# Mutating a nanobody against a JAB domain-containing protein

A loop tryptophan offers its broad aromatic ring at one side of this site on a JAB domain-containing protein from Synechococcales. The site also takes in a helical face, strands and a glutamine-bearing loop. The binder is a nanobody (VHH). All structures and binding effects here come from computation, not measurement.

Target sequence: MIAPSKLLLRCGCLTILERTLLASWPEEGCALLIGSQGEGSSLRLDHVWPGCNRWGRQPDLQPWGAGETPGRDCNFLLDPREQLAAQRWSRQHQQWIIGVAHSHPHSPPVPSAADRCRGVPHQLMLILSAQQGLRAWWLEEDRQVRPVPIDVD

Starting nanobody: QVQLVESGGGLVQAGGSLRLSCAASGRTDSLKAVGWFRQAQGKEREFVATIILIVGKTYYTNSVKGRFTISRDDATNTVYLQMNSLKPEDTAIYYCAAIGIRSVGPATRPEEYDYWGQGTQVTVSS

Co-folded model of the target and the binder:
Amino acid sequence: MIAPSKLLLRCGCLTILERTLLASWPEEGCALLIGSQGEGSSLRLDHVWPGCNRWGRQPDLQPWGAGETPGRDCNFLLDPREQLAAQRWSRQHQQWIIGVAHSHPHSPPVPSAADRCRGVPHQLMLILSAQQGLRAWWLEEDRQVRPVPIDVD
Amino acid sequence: QVQLVESGGGLVQAGGSLRLSCAASGRTDSLKAVGWFRQAQGKEREFVATIILIVGKTYYTNSVKGRFTISRDDATNTVYLQMNSLKPEDTAIYYCAAIGIRSVGPATRPEEYDYWGQGTQVTVSS
Repeated sequence: MIAPSKLLLRCGCLTILERTLLASWPEEGCALLIGSQGEGSSLRLDHVWPGCNRWGRQPDLQPWGAGETPGRDCNFLLDPREQLAAQRWSRQHQQWIIGVAHSHPHSPPVPSAADRCRGVPHQLMLILSAQQGLRAWWLEEDRQVRPVPIDVD
Repeated sequence: QVQLVESGGGLVQAGGSLRLSCAASGRTDSLKAVGWFRQAQGKEREFVATIILIVGKTYYTNSVKGRFTISRDDATNTVYLQMNSLKPEDTAIYYCAAIGIRSVGPATRPEEYDYWGQGTQVTVSS
């Protein structure tokens, strides 16, 4: 799967996303992104699925040690039950999980090494900074990131 | 529709203080941020301060940190810029501006602001 040319957002969906991600301010917020194929090679955000990832907020669910788990073990972002529910719901609506979103309360909207480690390749990563705005990124198989333009209707 | 009206500008001596006000009217419940920009003669408009309304977090350009304070009064839909320890280089036209619902970019960039006031002159003399 290749990086989309852009992400299409309705203003209403953008508002819901921002409120969802900032609800836990000053703590990091998160959500699953459910969407569909847009025109050409674009993706559309259709639905914001609220959910805090268990990895960052429930340390007893982390696999090992005091530090981050490097490599393959860094792919936890949400409660597995919420992820399954979102997958089930999205299939019923002819949509799929196109990525994840989270907020950076104190840093730019750029993926950190931890973010790249935790992400799912070939999905969008949306990051919101209250001051610096919302950025969209595509996570490549080698875990490098590529910016994706956001087009707000 | 949102309208922004600045007030409180004027002439003040170096070291003095001034408080600018920005009264917002119209559909103000849709605003995401309110900020201040300034433009000195012969220069480009520059970011001064902004407040992100949903979280109440404030941001300042480096040259005004510790001297200027942005605040809001939700009851009157007014945002203030308290300017202390003023310097001659603070002389500029000060503009109030607001970000609406469509913006995704940084609140420090004037391109992200949908609504602008007419500006108020601040002159700091020695």

Numbering runs sequentially along each chain rather than following an antibody scheme. Mutations are always in the binder, and each variant is compared with the reference, the best design so far.

## R102N+V104I+G105L

Does R102N+V104I+G105L reduce binding to the target?

Prediction: Yes, sharply, and no reliable pose emerges. In the reference's CDR3, R102 hydrogen-bonds to the backbone of target V152 and D153, V104 rests on L14 and L134, and G105 grazes Q132 and G133. Asparagine may lack the reach and leucine may crowd the strand, but the effects cannot be separated.

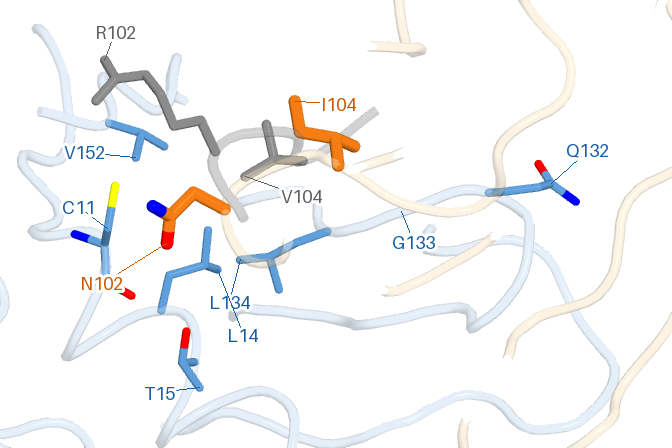
V104I and R102N overlaid on the reference pose near target C11, L14 and V152, with old side chains gray, new ones orange and target residues blue. Here and below, any dashes link polar atoms that lie close in one sampled model; a bond that most other predictions lack is treated as absent in the text.

## V104I

What does V104I alone do to affinity?

Prediction: It raises it. This CDR3 residue keeps its backbone hydrogen bond to target L134 and its contact with L14, while trading packing against L134 for I150 and V152. The extra methylene probably fills this hydrophobic patch better. V104I is carried forward.

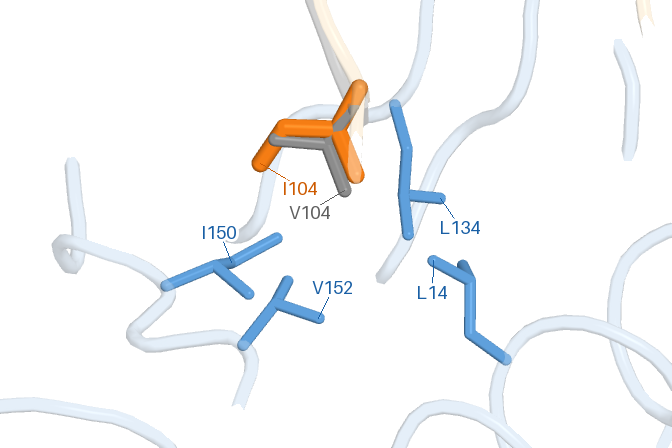
V104I among target L14, L134, I150 and V152.

## D29I+V55P+T108S

Does D29I+V55P+T108S raise, lower or preserve binding?

Prediction: It lowers it greatly, leaving the pose uncertain. In the reference, D29 (CDR1) skims target R19, V55 (CDR2) lies against L22 and W25, and T108 (CDR3) meets Q131. Proline restricts the backbone and could distort CDR2, though it is not tested alone.

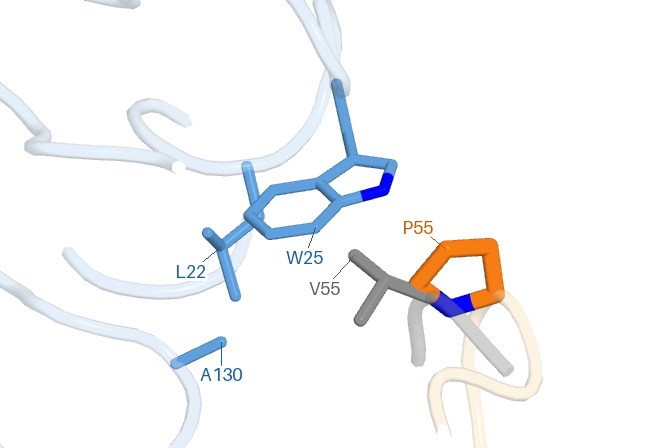
V55P overlaid on the reference pose beside target L22 and W25.

## I52S+I101E+I104V

Is I52S+I101E+I104V harmful or helpful?

Prediction: Very harmful, apparently, with no dependable pose. I52 (CDR2) had covered target A130, and I101 (CDR3) had covered C11. Putting polar or charged groups against these nonpolar residues plausibly compounds the cost of undoing V104I.

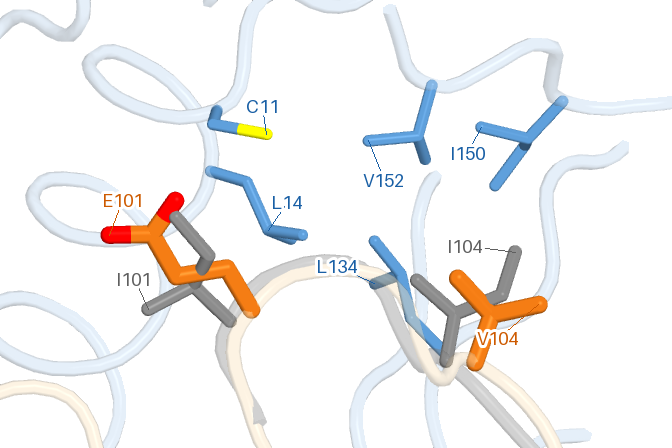
I104V and I101E overlaid on the reference pose near target C11, L14 and V152.

## I52W

Does I52W make this a better binder?

Prediction: No, a worse one. Tryptophan still presses on target A130 and adds a hydrogen bond to its backbone, and binder Y59 now reaches A130 too. These gains do not explain the decline; the large ring may simply fit awkwardly.

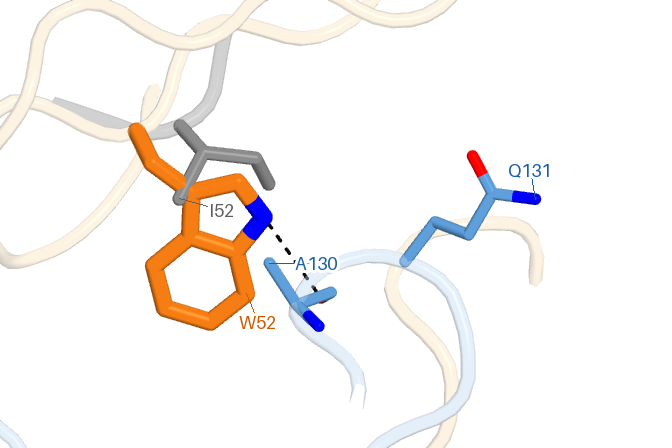
I52W beside target A130 and Q131.

## K57I+I99R+A107V

Does K57I+I99R+A107V reduce binding?

Prediction: No, it increases it. Position 57 (CDR2) stays on target W25, now with a wholly nonpolar side chain suited to the ring. V107 (CDR3) keeps the backbone hydrogen bond to Q131 and adds packing there. Position 99 (CDR3) has no lasting target contact either way. Binder I54 and T108 lose contact with L22 and Q131, respectively. The mutations share the credit and all enter the reference.

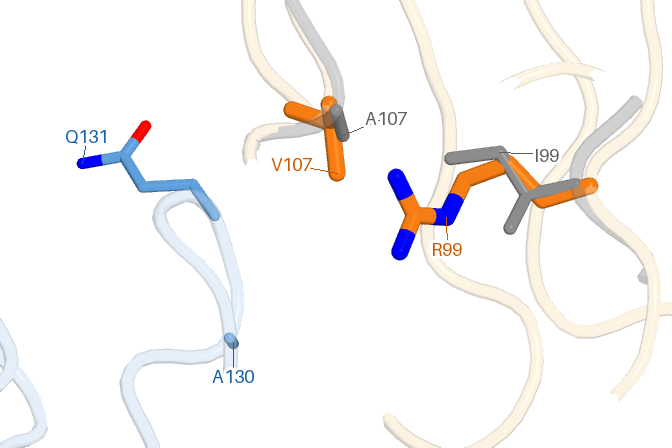
A107V and I99R, with target A130 and Q131.

## Y59W+I104V+G105S

What does Y59W+I104V+G105S do to affinity?

Prediction: It lowers it steeply. W59 (CDR2) meets target Q131 as tyrosine did, and S105 only brushes Q132 and G133, as glycine did. V104 gives up I150 and V152 for L134, while binder I57 gains L22. The reversal at 104 probably contributes, and CDR3 may also need glycine's flexibility.

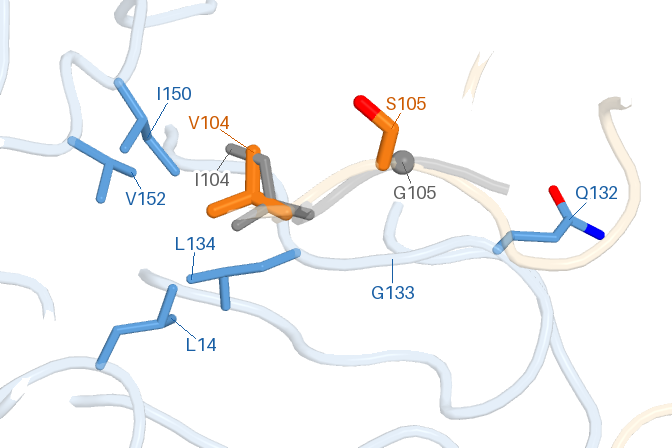
I104V and G105S near target L14, G133, I150 and V152.

## I52S+L53W+I104V

Does I52S+L53W+I104V raise, lower or preserve binding?

Prediction: It lowers it. Serine loses position 52's faint contact with target A130, and position 53 (CDR2) stays off the target. Binder I57 picks up L22, but V104 again falls short of I150 and V152, a likely part of the cost.

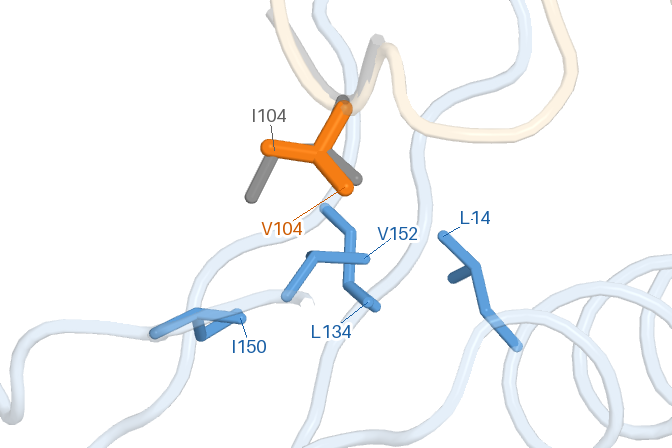
I104V with target L14, L134, I150 and V152.

## I57M+S103D+I104W

Is I57M+S103D+I104W harmful or helpful?

Prediction: Severely harmful, apparently, and the model cannot settle on a pose. Methionine replaces the isoleucine on target W25. Aspartate at 103 (CDR3) could repel target E18, which serine grazed, and tryptophan may overfill the patch at 104. None is isolated as the cause.

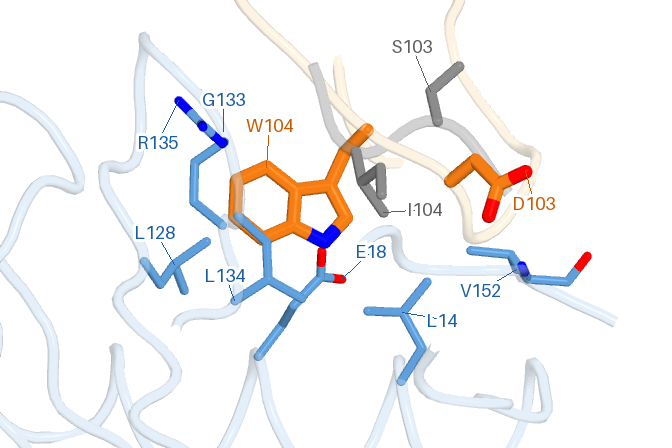
I104W and S103D overlaid on the reference pose near target L14, E18 and L134.

## K32R+P106T+V107N

Does K32R+P106T+V107N improve the binder?

Prediction: No, it makes it much worse. R32 (CDR1) keeps the salt bridge to target E18 and adds contact with L14. In CDR3, T106 stays on Q132 and hydrogen-bonds to the Q131 backbone, while N107 trades packing on Q131 for a bond to the A130 backbone. The new bonds may not repay the loss of proline's rigidity and valine's nonpolar surface.

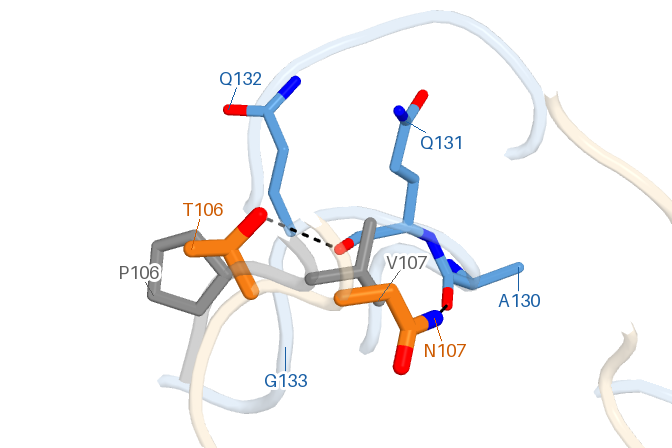
P106T and V107N along target A130, Q131 and Q132.

## L53F+I54Y+T108S

Does L53F+I54Y+T108S reduce binding?

Prediction: No, it increases it. In CDR2, I54 lay against target R19, whereas Y54 spans R19 and L22. A flat ring suits both arginine's long side chain and leucine. Positions 53 and 108 have no stable target contact before or after, but could act indirectly. All three mutations are kept.

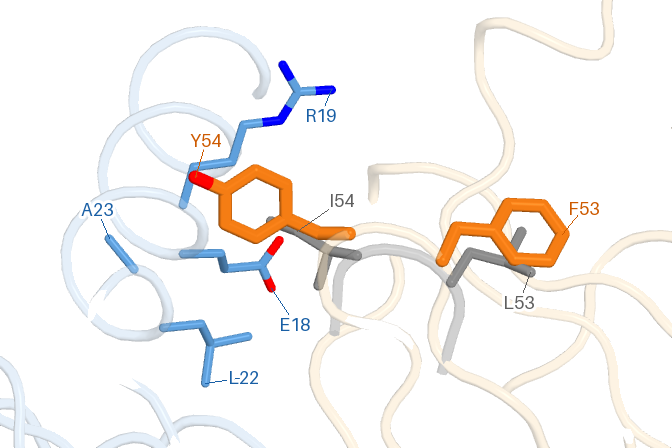
I54Y and L53F, with target R19, L22 and A23.

## I52S+Y54I+V107S

What does I52S+Y54I+V107S do to affinity?

Prediction: It lowers it greatly, and the pose moves. S52 leaves target A130 to hydrogen-bond with E18, I54 exchanges L22 for E18, and S107 only skims Q131 and Q132. Binder K32 loses its E18 salt bridge, R102 leaves C11, and I104 loses its backbone bond to L134. New contacts with target T15, L17 and L22 seemingly cannot compensate.

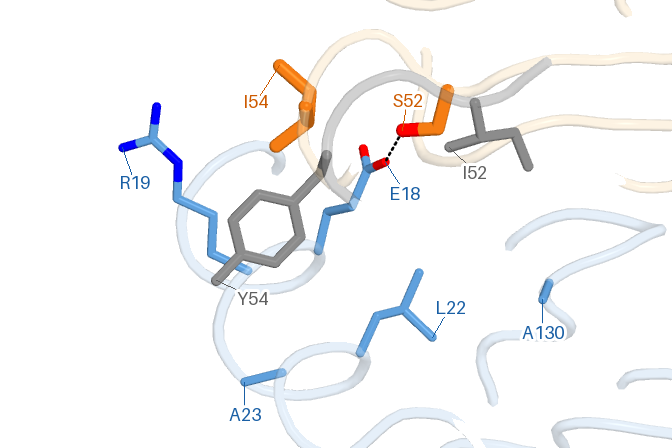
Y54I and I52S near target E18, R19, L22 and A130.

## Y59N+I101S+P106V

Does Y59N+I101S+P106V raise, lower or preserve binding?

Prediction: It lowers it by a wide margin. N59 retains target Q131 but loses A130, and S101 merely grazes C11, on which isoleucine had rested. V106 still meets Q132. Lost nonpolar coverage and a looser CDR3 are both plausible causes.

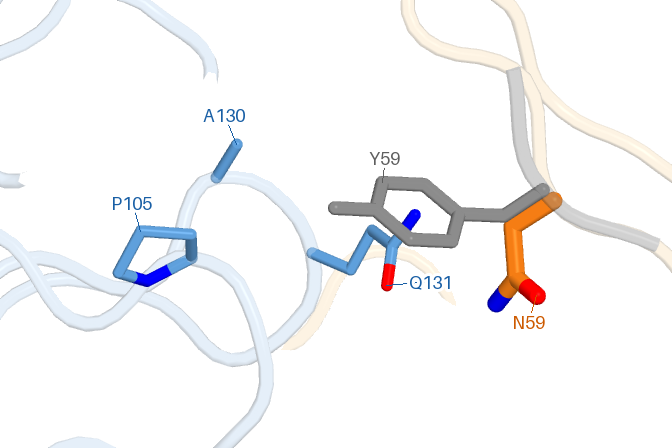
Y59N beside target P105, A130 and Q131.

## Y59F+R102K+S103R

Is Y59F+R102K+S103R harmful or helpful?

Prediction: Neither, apparently. F59 keeps target A130 and Q131, suggesting that the ring matters more than the hydroxyl. K102 retains C11 and V152 but not D153, R103 only brushes E18, as serine did, and binder I57 gains L22. Small effects could be cancelling, and the reference stays.

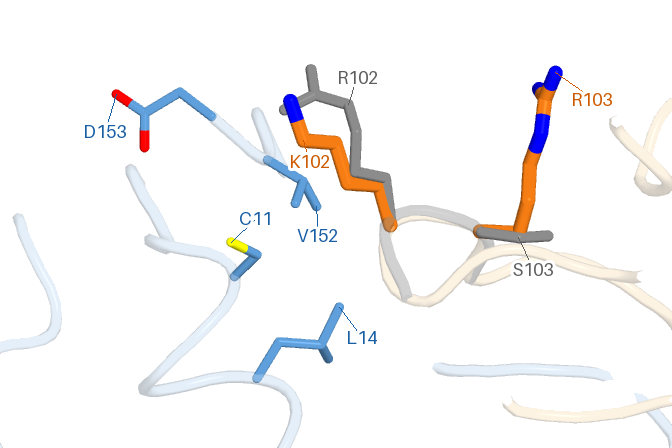
R102K and S103R near target C11, L14, V152 and D153.

## Y54F

Does Y54F make this a better binder?

Prediction: No, it is about the same. Phenylalanine covers target R19 and L22 just as tyrosine does, so the hydroxyl appears dispensable. The reference keeps Y54.

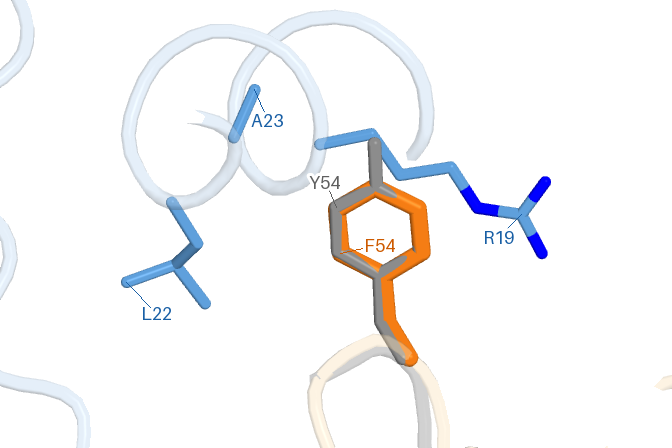
Y54F against target R19, L22 and A23.

## I104V+P106V+P110Q

Does I104V+P106V+P110Q reduce binding?

Prediction: Yes, it does. V104 keeps target L14 and the backbone bond to L134 but loses I150 and V152, which probably accounts for some of the drop. V106 stays on Q132, and position 110 (CDR3) remains off the target. Removing the prolines could also loosen the loop.

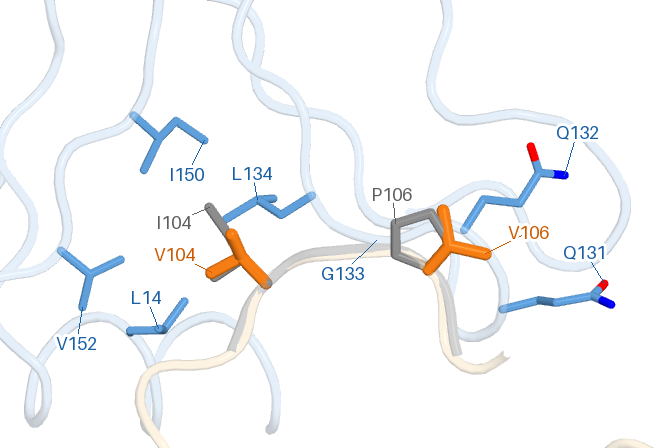
I104V and P106V near target L14, Q132, I150 and V152.

## I52Y+Y54Q+S103G

What does I52Y+Y54Q+S103G do to affinity?

Prediction: It lowers it. Like W52 earlier, Y52 stays on target A130 and hydrogen-bonds to its backbone. Q54 bonds to the R19 backbone but loses L22, while position 103 still only skims E18. Again, added hydrogen bonds may not offset poorer nonpolar fit.

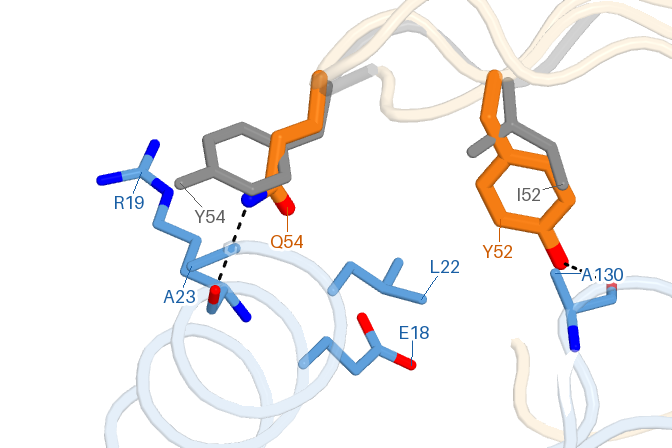
Y54Q and I52Y near target R19, L22 and A130.

## What the predictions favor

The best design carries L53F+I54Y+K57I+I99R+V104I+A107V+T108S. It is predicted to bind far better than the start, with a confidently modelled interface.

Final nanobody: QVQLVESGGGLVQAGGSLRLSCAASGRTDSLKAVGWFRQAQGKEREFVATIIFYVGITYYTNSVKGRFTISRDDATNTVYLQMNSLKPEDTAIYYCAARGIRSIGPVSRPEEYDYWGQGTQVTVSS

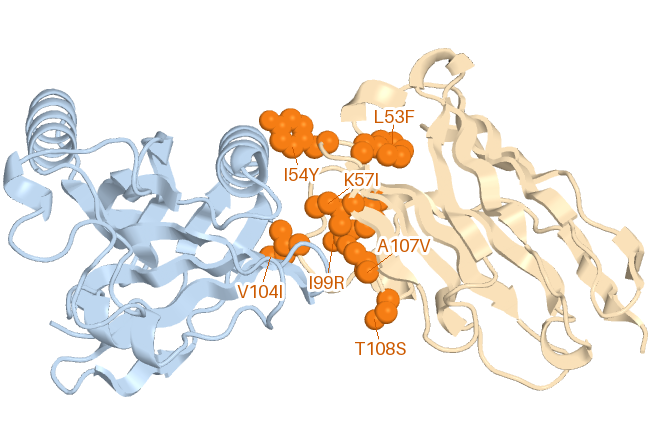
The final complex, with the target pale blue, the binder pale orange and side chains that differ from the start as orange spheres.

In CDR3, the predictions favor isoleucine at 104, filling the patch of target L14, I150 and V152 while its backbone bonds to L134. This is the only gain traced to a single mutation. Around it, they favor nonpolar I101 and a long basic residue at 102 against target C11, glycine at 105, proline at 106 on Q132, and valine at 107 on Q131.

In CDR2, they favor isoleucine at 52 on target A130, tyrosine or phenylalanine at 54 over R19 and L22, valine at 55 on L22, isoleucine at 57 on W25, and tyrosine or phenylalanine at 59 over A130 and Q131. In CDR1, K32 supplies the salt bridge to target E18.

The predictions argue against large rings at 52, valine or tryptophan at 104, removing the CDR3 prolines, and trading nonpolar packing for polar side chains, even when hydrogen bonds appear. Most of these preferences come from combined mutations, so they are tentative for any single position.